# Side-chain swaps in a nanobody against a Staphylococcus aureus MTTase N-terminal domain

The target was the MTTase N-terminal domain of tRNA-2-methylthio-N(6)-dimethylallyladenosine synthase from Staphylococcus aureus.

Target sequence: RTFLIKTYGCQMNAHDTEVIAGILEALGYQATTDINTADVILINTCAIRENAENKVFSEIGNLKHLKKERPDILIGVCGCMSQEESVVNKILKSYQNVDMIFGTHNIHHLPEILEEAYL

Starting nanobody, numbered sequentially along the chain: DVQLVESGGGLVQPGGSLRLSCAASGFTRSPYTMSWFRQAPGKEREFIGAIRRSGRTTYYAVSEKGRFTISRDNSKNTLYLQMNSLRPEDTAVYYCAATDKVLYNDFDDVFDYWGQGTLVTVSS

Co-folded model of the target and the binder:
């Protein structure tokens, strides 16, 4: 299985991306740069300004067609935006292609999050 | 279409027991978390408790004091609320809520599907 992490934000998000990638590699996943073949796609977010949030939502929307073509892919959102209730509510209402949402304090739970998403 | 339908509400005497059901349909996967809420006349909606798909994680609002038990049957895709030692203060419309997204964040109780509610009246 392969993964792709799209990182939007600052140096703190880049560190979290490295931690997430390390966890996935320990589980036997391999990193890919090809979004069309990835089995797990994670959007790692840090929204400093409203325009950055809109860019992230547009990127999530652009993944909707991938889910239609490959229904078994997992799409997750993590990082700072996923800690805001208004953002999570918007994802739940408007972005049904998202399977997993987790905050920065819960990165170490990623193995359990993946197991729950595959159930 | 995703639907949550509550049933089992009615009139019950103080000290009595009642079991509510919530049938979930239209989900591609079993809901990740299912929950009960209630709303008494003139009050804000109140969280009662929630149970995860695995059945291993069940959590309740502190105020329930163990009178209420939440369970779910994934083979029937149905959530239950067992209410014992009912009091007039338990009179409310009881709502079922669910999400099919895996949520691991610092705020709980974000649910994207809601039922229409079932009325429970506790009165002599």
């Amino acid at each position: 299985r392969t993964f792709l992490i799209k990182t939007y934000g600052c140096q703190m998000n880049a560190h979290d991306t490295e931690v997430i990638a390390g966890i996935l590699e320990a589980l036997g996943y391999q990193a890919t740069t090809d979004i069309n073949t990835a089995d797990v796609i994670l959007i790692n977010t840090c929204a400093i300004r409203e325009n950055a949030e809109n860019k992230v939502f547009s990127e999530i929307g652009n993944l909707k067609h991938l889910k239609k073509e490959r229904p078994d892919i997992l799409i997750g959102v993590c990082g700072c935006m996923s800690q805001e209730e208004s953002v999570v509510n918007k994802i739940l209402k408007s972005y049904q292609n998202v399977d997993m949402i987790f905050g920065t304090h819960n990165i170490h739970h990623l193995p359990e999050i993946l197991e729950e998403a595959y159930l | 279409d995703v639907q949550l339908v509550e049933s089992g509400g009615g009139l019950v005497q103080p000290g009595g027991s009642l079991r509510l059901s919530c049938a979930a349909s239209g989900f591609t996967r079993s809901p990740y978390t299912m929950s009960w809420f209630r709303q008494a006349p003139g009050k804000e909606r109140e969280f009662i408790g929630a149970i995860r798909r695995s059945g291993r994680t069940t959590y309740y609002a502190v105020s329930e004091k163990g009178r209420f038990t939440i369970s779910r049957d994934n083979s029937k895709n149905t959530l239950y609320l067992q209410m014992n030692s009912l009091r007039p203060e338990d009179t409310a419309v009881y709502y079922c809520a669910a999400t099919d997204k895996v949520l691991y964040n610092d705020f709980d109780d974000v649910f994207d599907y809601w039922g229409q509610g079932t009325l429970v009246t506790v009165s002599s």

All structures and changes in binding were predicted by computation, and none was measured.

## Trial 1. Positions 28 and 104

Swapping T to I at position 28 in CDR1 and Y to E at position 104 in CDR3 gave a binder predicted, with some doubt, to bind worse than the starting design. Binder T28 had no stable contact. Binder Y104 had paired its backbone with target I101 and G103 and rested against F102, N106, H109 and I113. The variant could not be placed reliably, but glutamate plausibly suited this partly hydrophobic site poorly. The starting design remained the current lead.

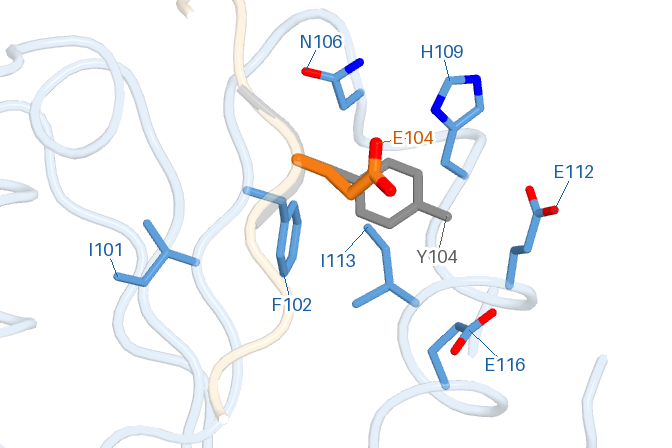
Y to E at position 104, with the old side chain gray, the new one orange and target residues including I101, F102, H109 and I113 blue. In every panel, a dashed line is a polar contact in that particular model; a bond that most other predictions lack is treated as absent in the text.

## Trial 2. Position 112

With D to M at position 112 in CDR3, the binder was predicted to bind about as well as the current lead. The aspartate had lain against target L92. Methionine offered that helical leucine a hydrophobic partner, but its position was uncertain and no benefit appeared. The swap was dropped.

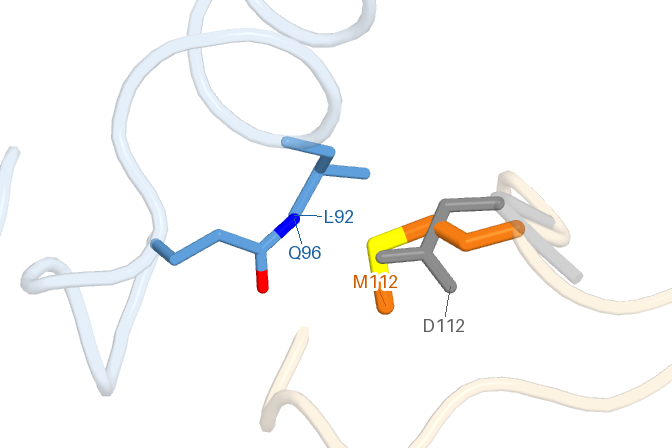
D to M at position 112, shown with target L92 and Q96.

## Trial 3. Positions 103 and 107

The CDR3 swaps L to F at position 103 and F to K at position 107 together worsened predicted binding and were discarded. Binder L103 had touched target I101, while F107 had covered target Q83, E84, E85 and V88. No dependable pose emerged. Crowding at 103 or loss of the ring at 107 could have contributed, and any attraction between lysine and the glutamates was apparently insufficient.

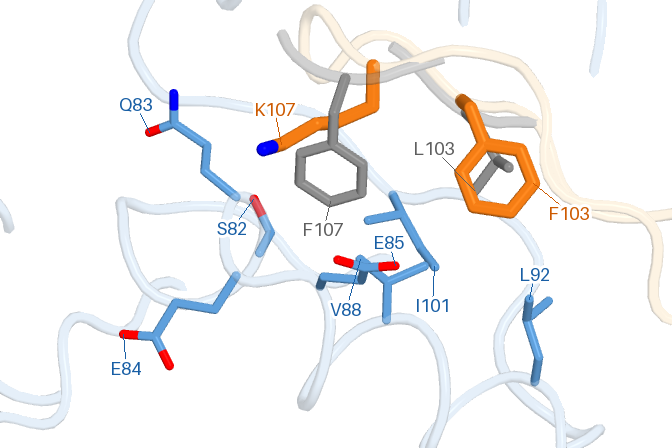
L to F at position 103 and F to K at position 107, with target Q83, E84, E85, V88 and I101.

## Trial 4. Position 99

Changing T to L at position 99 in CDR3 left predicted binding about the same. Threonine had only grazed target L92, whereas leucine packed against it. Binder Y32 also gained a hydrogen bond, and R52 a salt bridge, to target E116. These added contacts brought no clear advantage, and the current lead stood.

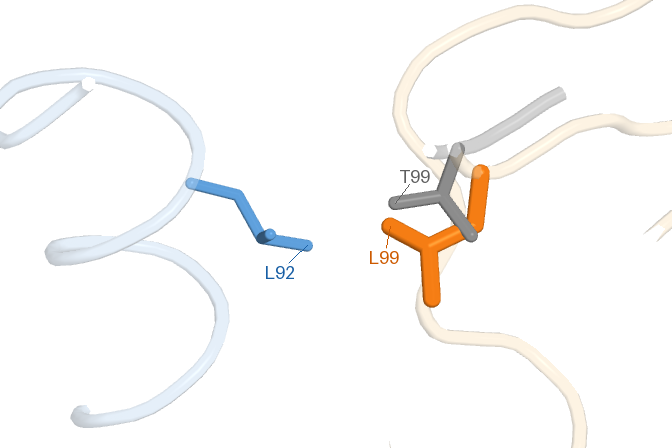
T to L at position 99, beside target L92.

## Trial 5. Position 106

A binder carrying D to N at position 106 in CDR3 was predicted to bind much like the current lead. The aspartate had only brushed target loop residues H105 and N106. The asparagine's contacts were unresolved, but the outcome suggested that the charge mattered little here. Aspartate was retained.

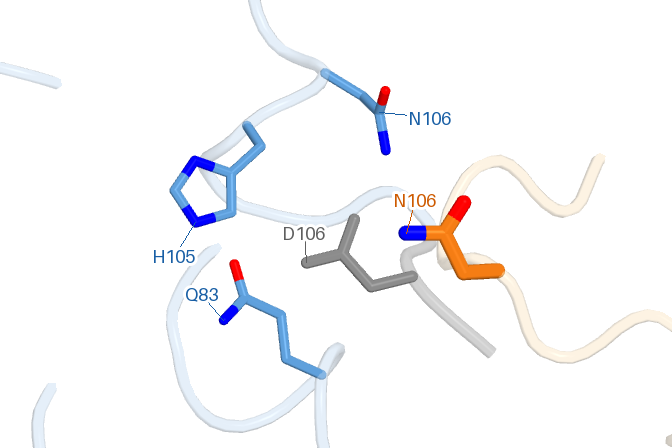
D to N at position 106, with target Q83, H105 and N106.

## Trial 6. Position 107

The swap of F to I at position 107 made no appreciable difference to predicted binding and was not kept. Phenylalanine had spanned target Q83, E84, E85 and V88. A branched hydrophobic side chain seemed an adequate substitute in this design, although no trustworthy pose showed how it fitted.

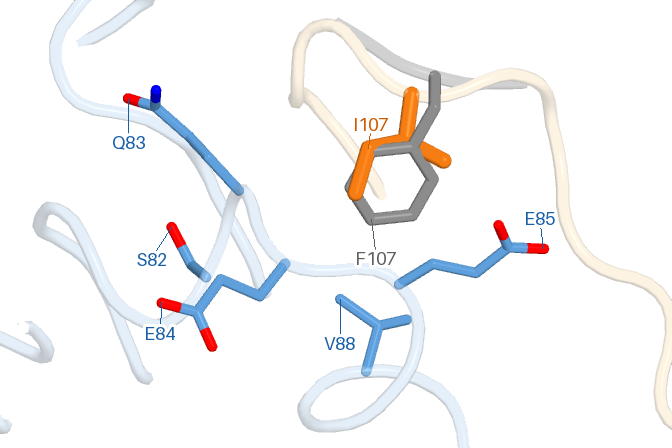
F to I at position 107, with target Q83, E84, E85 and V88.

## Trial 7. Positions 110 and 112

With V to I at position 110 and D to E at position 112, both in CDR3, the nanobody was predicted to bind better. Binder I110 kept valine's contacts with target E85 and V88 but lost L92, which binder E112 touched as aspartate had. Binder R53 gained a hydrogen bond to the backbone of target L119.

Each swap added a carbon while preserving chemical character, perhaps refining the fit along the target helix. Their contributions could not be separated, and both entered the current lead.

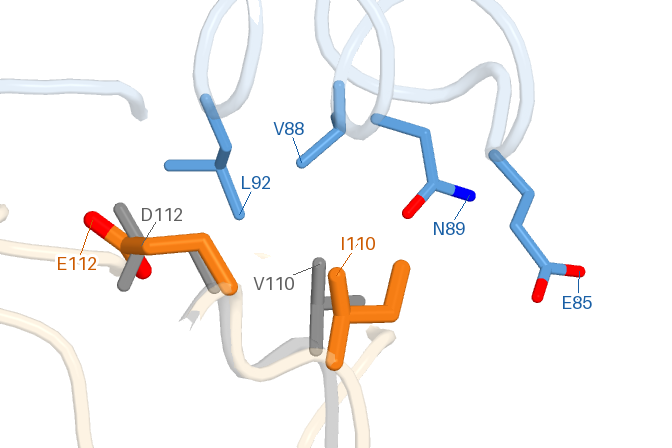
V to I at position 110 and D to E at position 112, with target E85, V88, N89 and L92.

## Trial 8. Positions 29 and 53

Combining R to M at position 29 in CDR1 with R to I at position 53 in CDR2 produced a design predicted to bind far worse. Both arginines had hydrogen-bonded to the target backbone, R29 at A117 and L119, and R53 at E116 and L119.

Arginine suits the exposed carbonyls at a helix's C-terminal end, whereas methionine and isoleucine side chains cannot donate hydrogen bonds. That was a plausible cause of the loss, though the new pose was uncertain. Both arginines stayed.

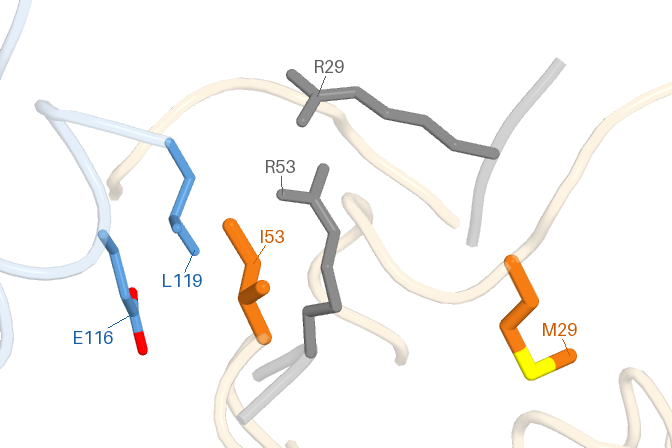
R to I at position 53 and R to M at position 29, with target E116 and L119 and the old binder laid onto the new pose.

## Trial 9. Position 105

After a swap of N to T at position 105 in CDR3, the binder was predicted to bind better. Asparagine had only skimmed target S82, V88, I101, G103 and N106. Threonine settled against I101 on the target strand, and binder I110 gained contact with target L92. Threonine's methyl group probably suited the nonpolar neighbour better than an amide did. This design became the current lead.

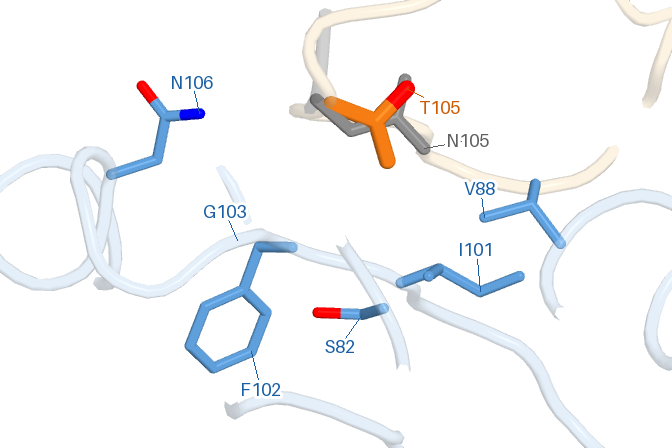
N to T at position 105, with target S82, V88, I101, G103 and N106.

## Trial 10. Positions 32 and 57

The design with Y to A at position 32 in CDR1 and T to P at position 57 in CDR2 was predicted to bind far better and became the current lead. Binder Y32 had leaned on target E116, but alanine made no lasting contact, nor did either residue at 57. Binder R52 now met E116, while K101 gained a hydrogen bond to the backbone of target Q96 and left V98 and D99.

Direct contacts did not explain so large a gain. Removing the ring may have made room around E116, or proline may have stiffened CDR2, but neither swap was tested alone.

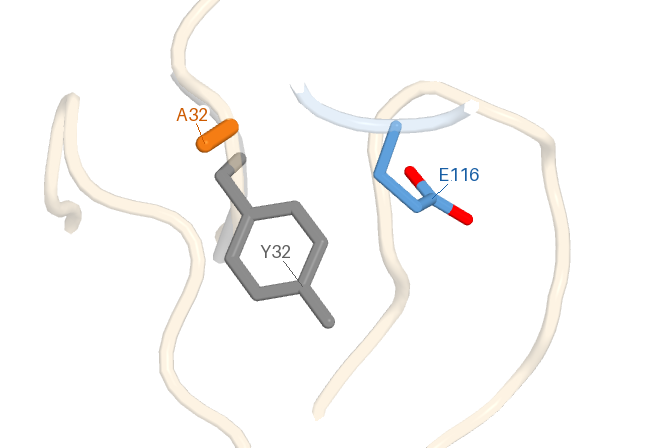
Y to A at position 32, shown with target E116.

## Trial 11. Positions 99 and 107

Pairing T to L at position 99 with F to L at position 107 made predicted binding worse. Binder L99 again packed against target L92, but L107 reached only target E85 and V88, giving up Q83 and E84. Binder K101 and Y104 lost hydrogen bonds to target Q96 and N106, respectively. These losses may have outweighed gains that included a salt bridge from binder R52 to target E116. Neither swap was kept.

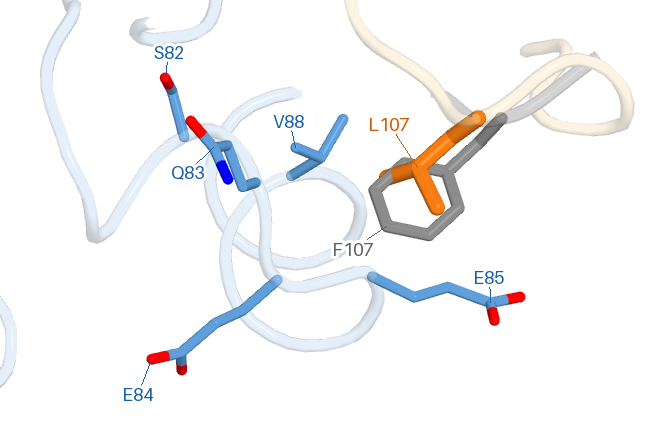
F to L at position 107, with target Q83, E84, E85 and V88.

## Trial 12. Position 52

Predicted binding was essentially unchanged by R to Y at position 52 in CDR2. Tyrosine lay against target E116 as arginine had, suggesting that this contact did not require a positive charge. Binder Y59 gained a hydrogen bond to target N106, while K101 lost its hold on target Q96. The current lead was retained.

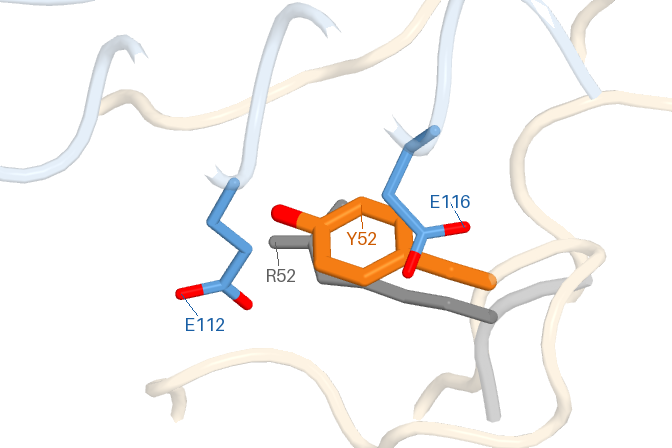
R to Y at position 52, with target E112 and E116.

## Trial 13. Positions 52 and 107

With R to F at position 52 and F to L at position 107, the binder was predicted to bind worse. Binder F52 preserved the contact with target E116, and L107 touched target Q83, E84 and V88 but no longer E85. Binder R53 and K101 lost hydrogen bonds to the target backbone at E116 and Q96. The leucine shared with trial 11 was a possible cause, and both swaps were set aside.

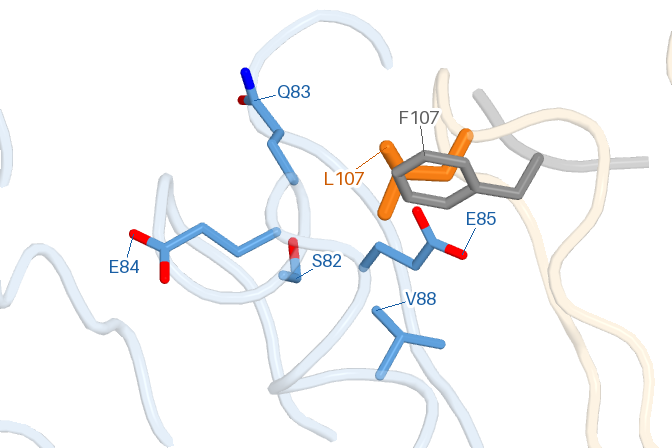
F to L at position 107, alongside target S82, Q83, E84, E85 and V88.

## Trial 14. Positions 52 and 99

A design joining R to F at position 52 with T to L at position 99 was predicted to bind about as well as the current lead, which stayed in place. Binder F52 contacted target E116, and L99 sat more closely against target L92 than threonine had. Binder Y59 gained a hydrogen bond to target H109 as R53 lost its bond to target E116. Tolerance of this pair pointed to L107 as the liability in trials 11 and 13.

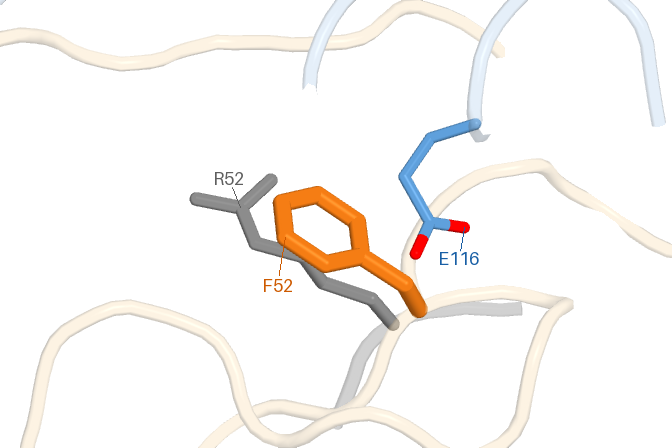
R to F at position 52, beside target E116.

## Trial 15. Position 110

Swapping I to L at position 110 had little effect on predicted binding. Both isomers rested on target E85, V88 and N89, so this helical surface seemed to accept either branching pattern. Elsewhere, binder K101 regained target V98 and D99, while binder E112 left target L92. Isoleucine was kept.

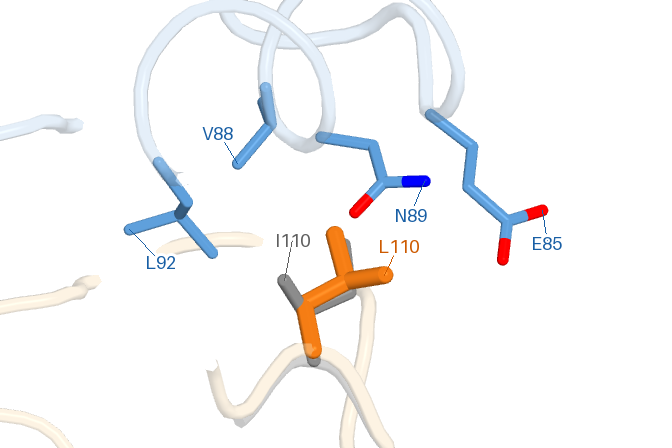
I to L at position 110, with target E85, V88, N89 and L92.

## Trial 16. Positions 52 and 109

The combination of R to F at position 52 and D to N at position 109 in CDR3 was predicted to bind worse and was dropped. Binder F52 still met target E116. Binder D109 had sat near the similarly charged target E85, and N109 made no persistent contact.

Removing that apparent repulsion did not yield a net gain. Binder Y104 and T105 lost packing against target F102 and I101, and R53 lost its hydrogen bond to target E116. Since F52 had been tolerated in trial 14, aspartate may have helped shape CDR3, although its swap was not isolated.

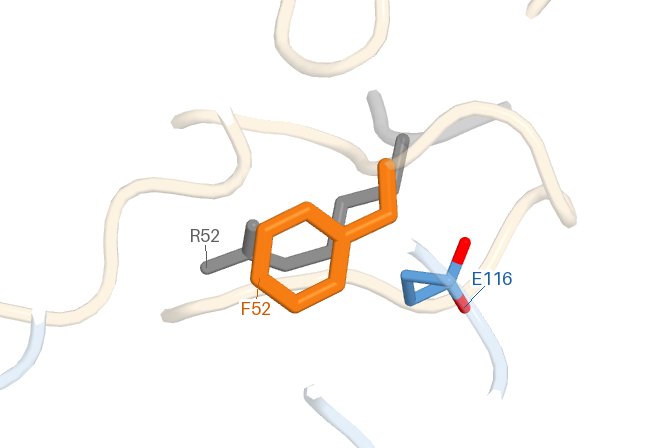
R to F at position 52, shown with target E116.

## Trial 17. Position 107

On its own, F to L at position 107 gave a binder predicted to bind worse. Leucine held target E85 and V88 but lost Q83 and E84, and a new salt bridge from binder R52 to target E116 did not compensate. The flat ring probably covered this patch better than leucine. Because isoleucine had been tolerated in the starting design, shape or the surrounding sequence seemed to matter more than aromaticity alone. Phenylalanine stayed.

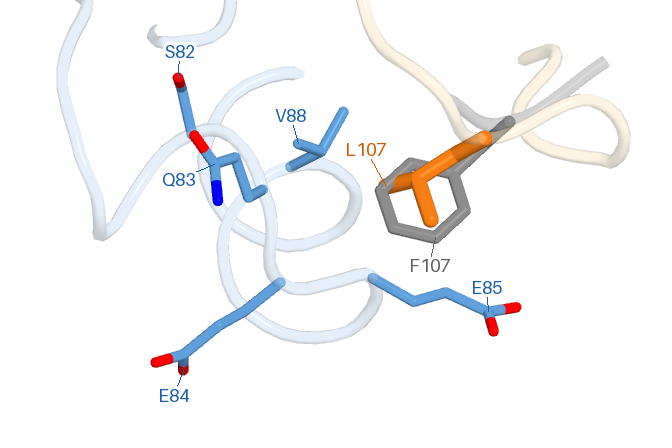
F to L at position 107, near target Q83, E84, E85 and V88.

## Trial 18. Positions 102 and 107

The CDR3 swaps V to M at position 102 and F to Y at position 107 yielded a design predicted to bind worse. Binder M102 kept the backbone pairing with target D99 and I101 and the packing against M100, I113 and A117, but exchanged contact with E116 for D99. Binder Y107 hydrogen-bonded to the backbone of target Q83 and E85 and lost V88.

Methionine may have fitted less neatly than compact valine, or the hydroxyl may have drawn the ring off its hydrophobic partner. Neither swap was carried forward.

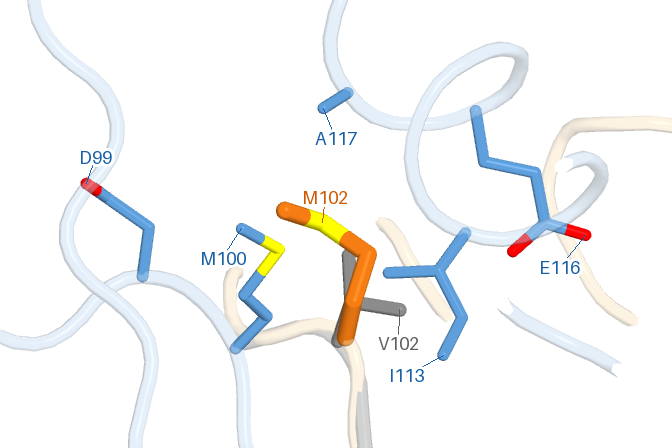
V to M at position 102, with target D99, M100, I113, E116 and A117.

## The final design and what the target favored

The best design came from trial 10 and was predicted to bind far better than the start, with moderate confidence in its modelled interface. It carried Y to A at position 32, T to P at position 57, N to T at position 105, V to I at position 110 and D to E at position 112.

Final nanobody: DVQLVESGGGLVQPGGSLRLSCAASGFTRSPATMSWFRQAPGKEREFIGAIRRSGRPTYYAVSEKGRFTISRDNSKNTLYLQMNSLRPEDTAVYYCAATDKVLYTDFDDIFEYWGQGTLVTVSS

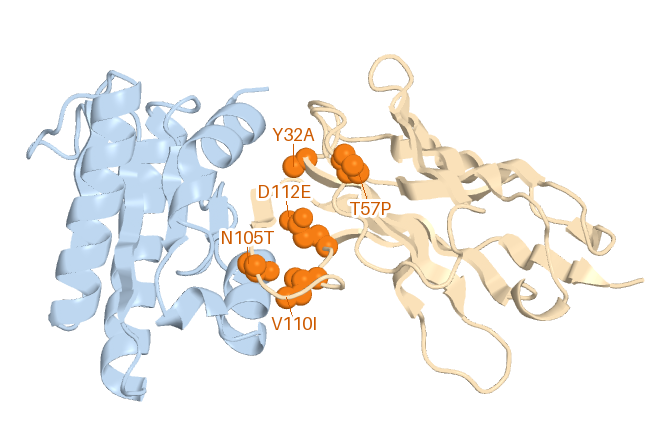
The whole final complex, with the target pale blue, the binder pale orange and side chains that differ from the start as orange spheres.

The predictions favored a CDR3 whose backbone paired with the target strand around I101 through binder V102 and Y104, with a compact hydrophobic side chain at 102 and an aromatic one at 104. Binder L103 and the small, branched T105 added packing on target I101, while K101 reached target L92 and Q96. Along the target's Q83 to L92 stretch, the favored binder had phenylalanine at 107, isoleucine or leucine at 110 and glutamate at 112.

At the target's acidic C-terminal end, the predictions favored hydrogen-bond donors and positive charge. Binder R29 and R53 engaged the backbone, S54 bonded to target E116, and R56 formed salt bridges with target E115 and E116, although positions 54 and 56 were never varied. Binder position 52 tolerated an aromatic ring, and A32 with P57 brought a large predicted gain without steady target contact.

The clearest single swap to avoid was leucine at 107. The predictions also disfavored replacing both R29 and R53 with hydrophobic residues. Binder F103, K107, M102, Y107, N109 and, less certainly, E104 were disfavored only as members of pairs. Added hydrophobic bulk facing target L92, at binder position 99 or 112, brought no predicted benefit.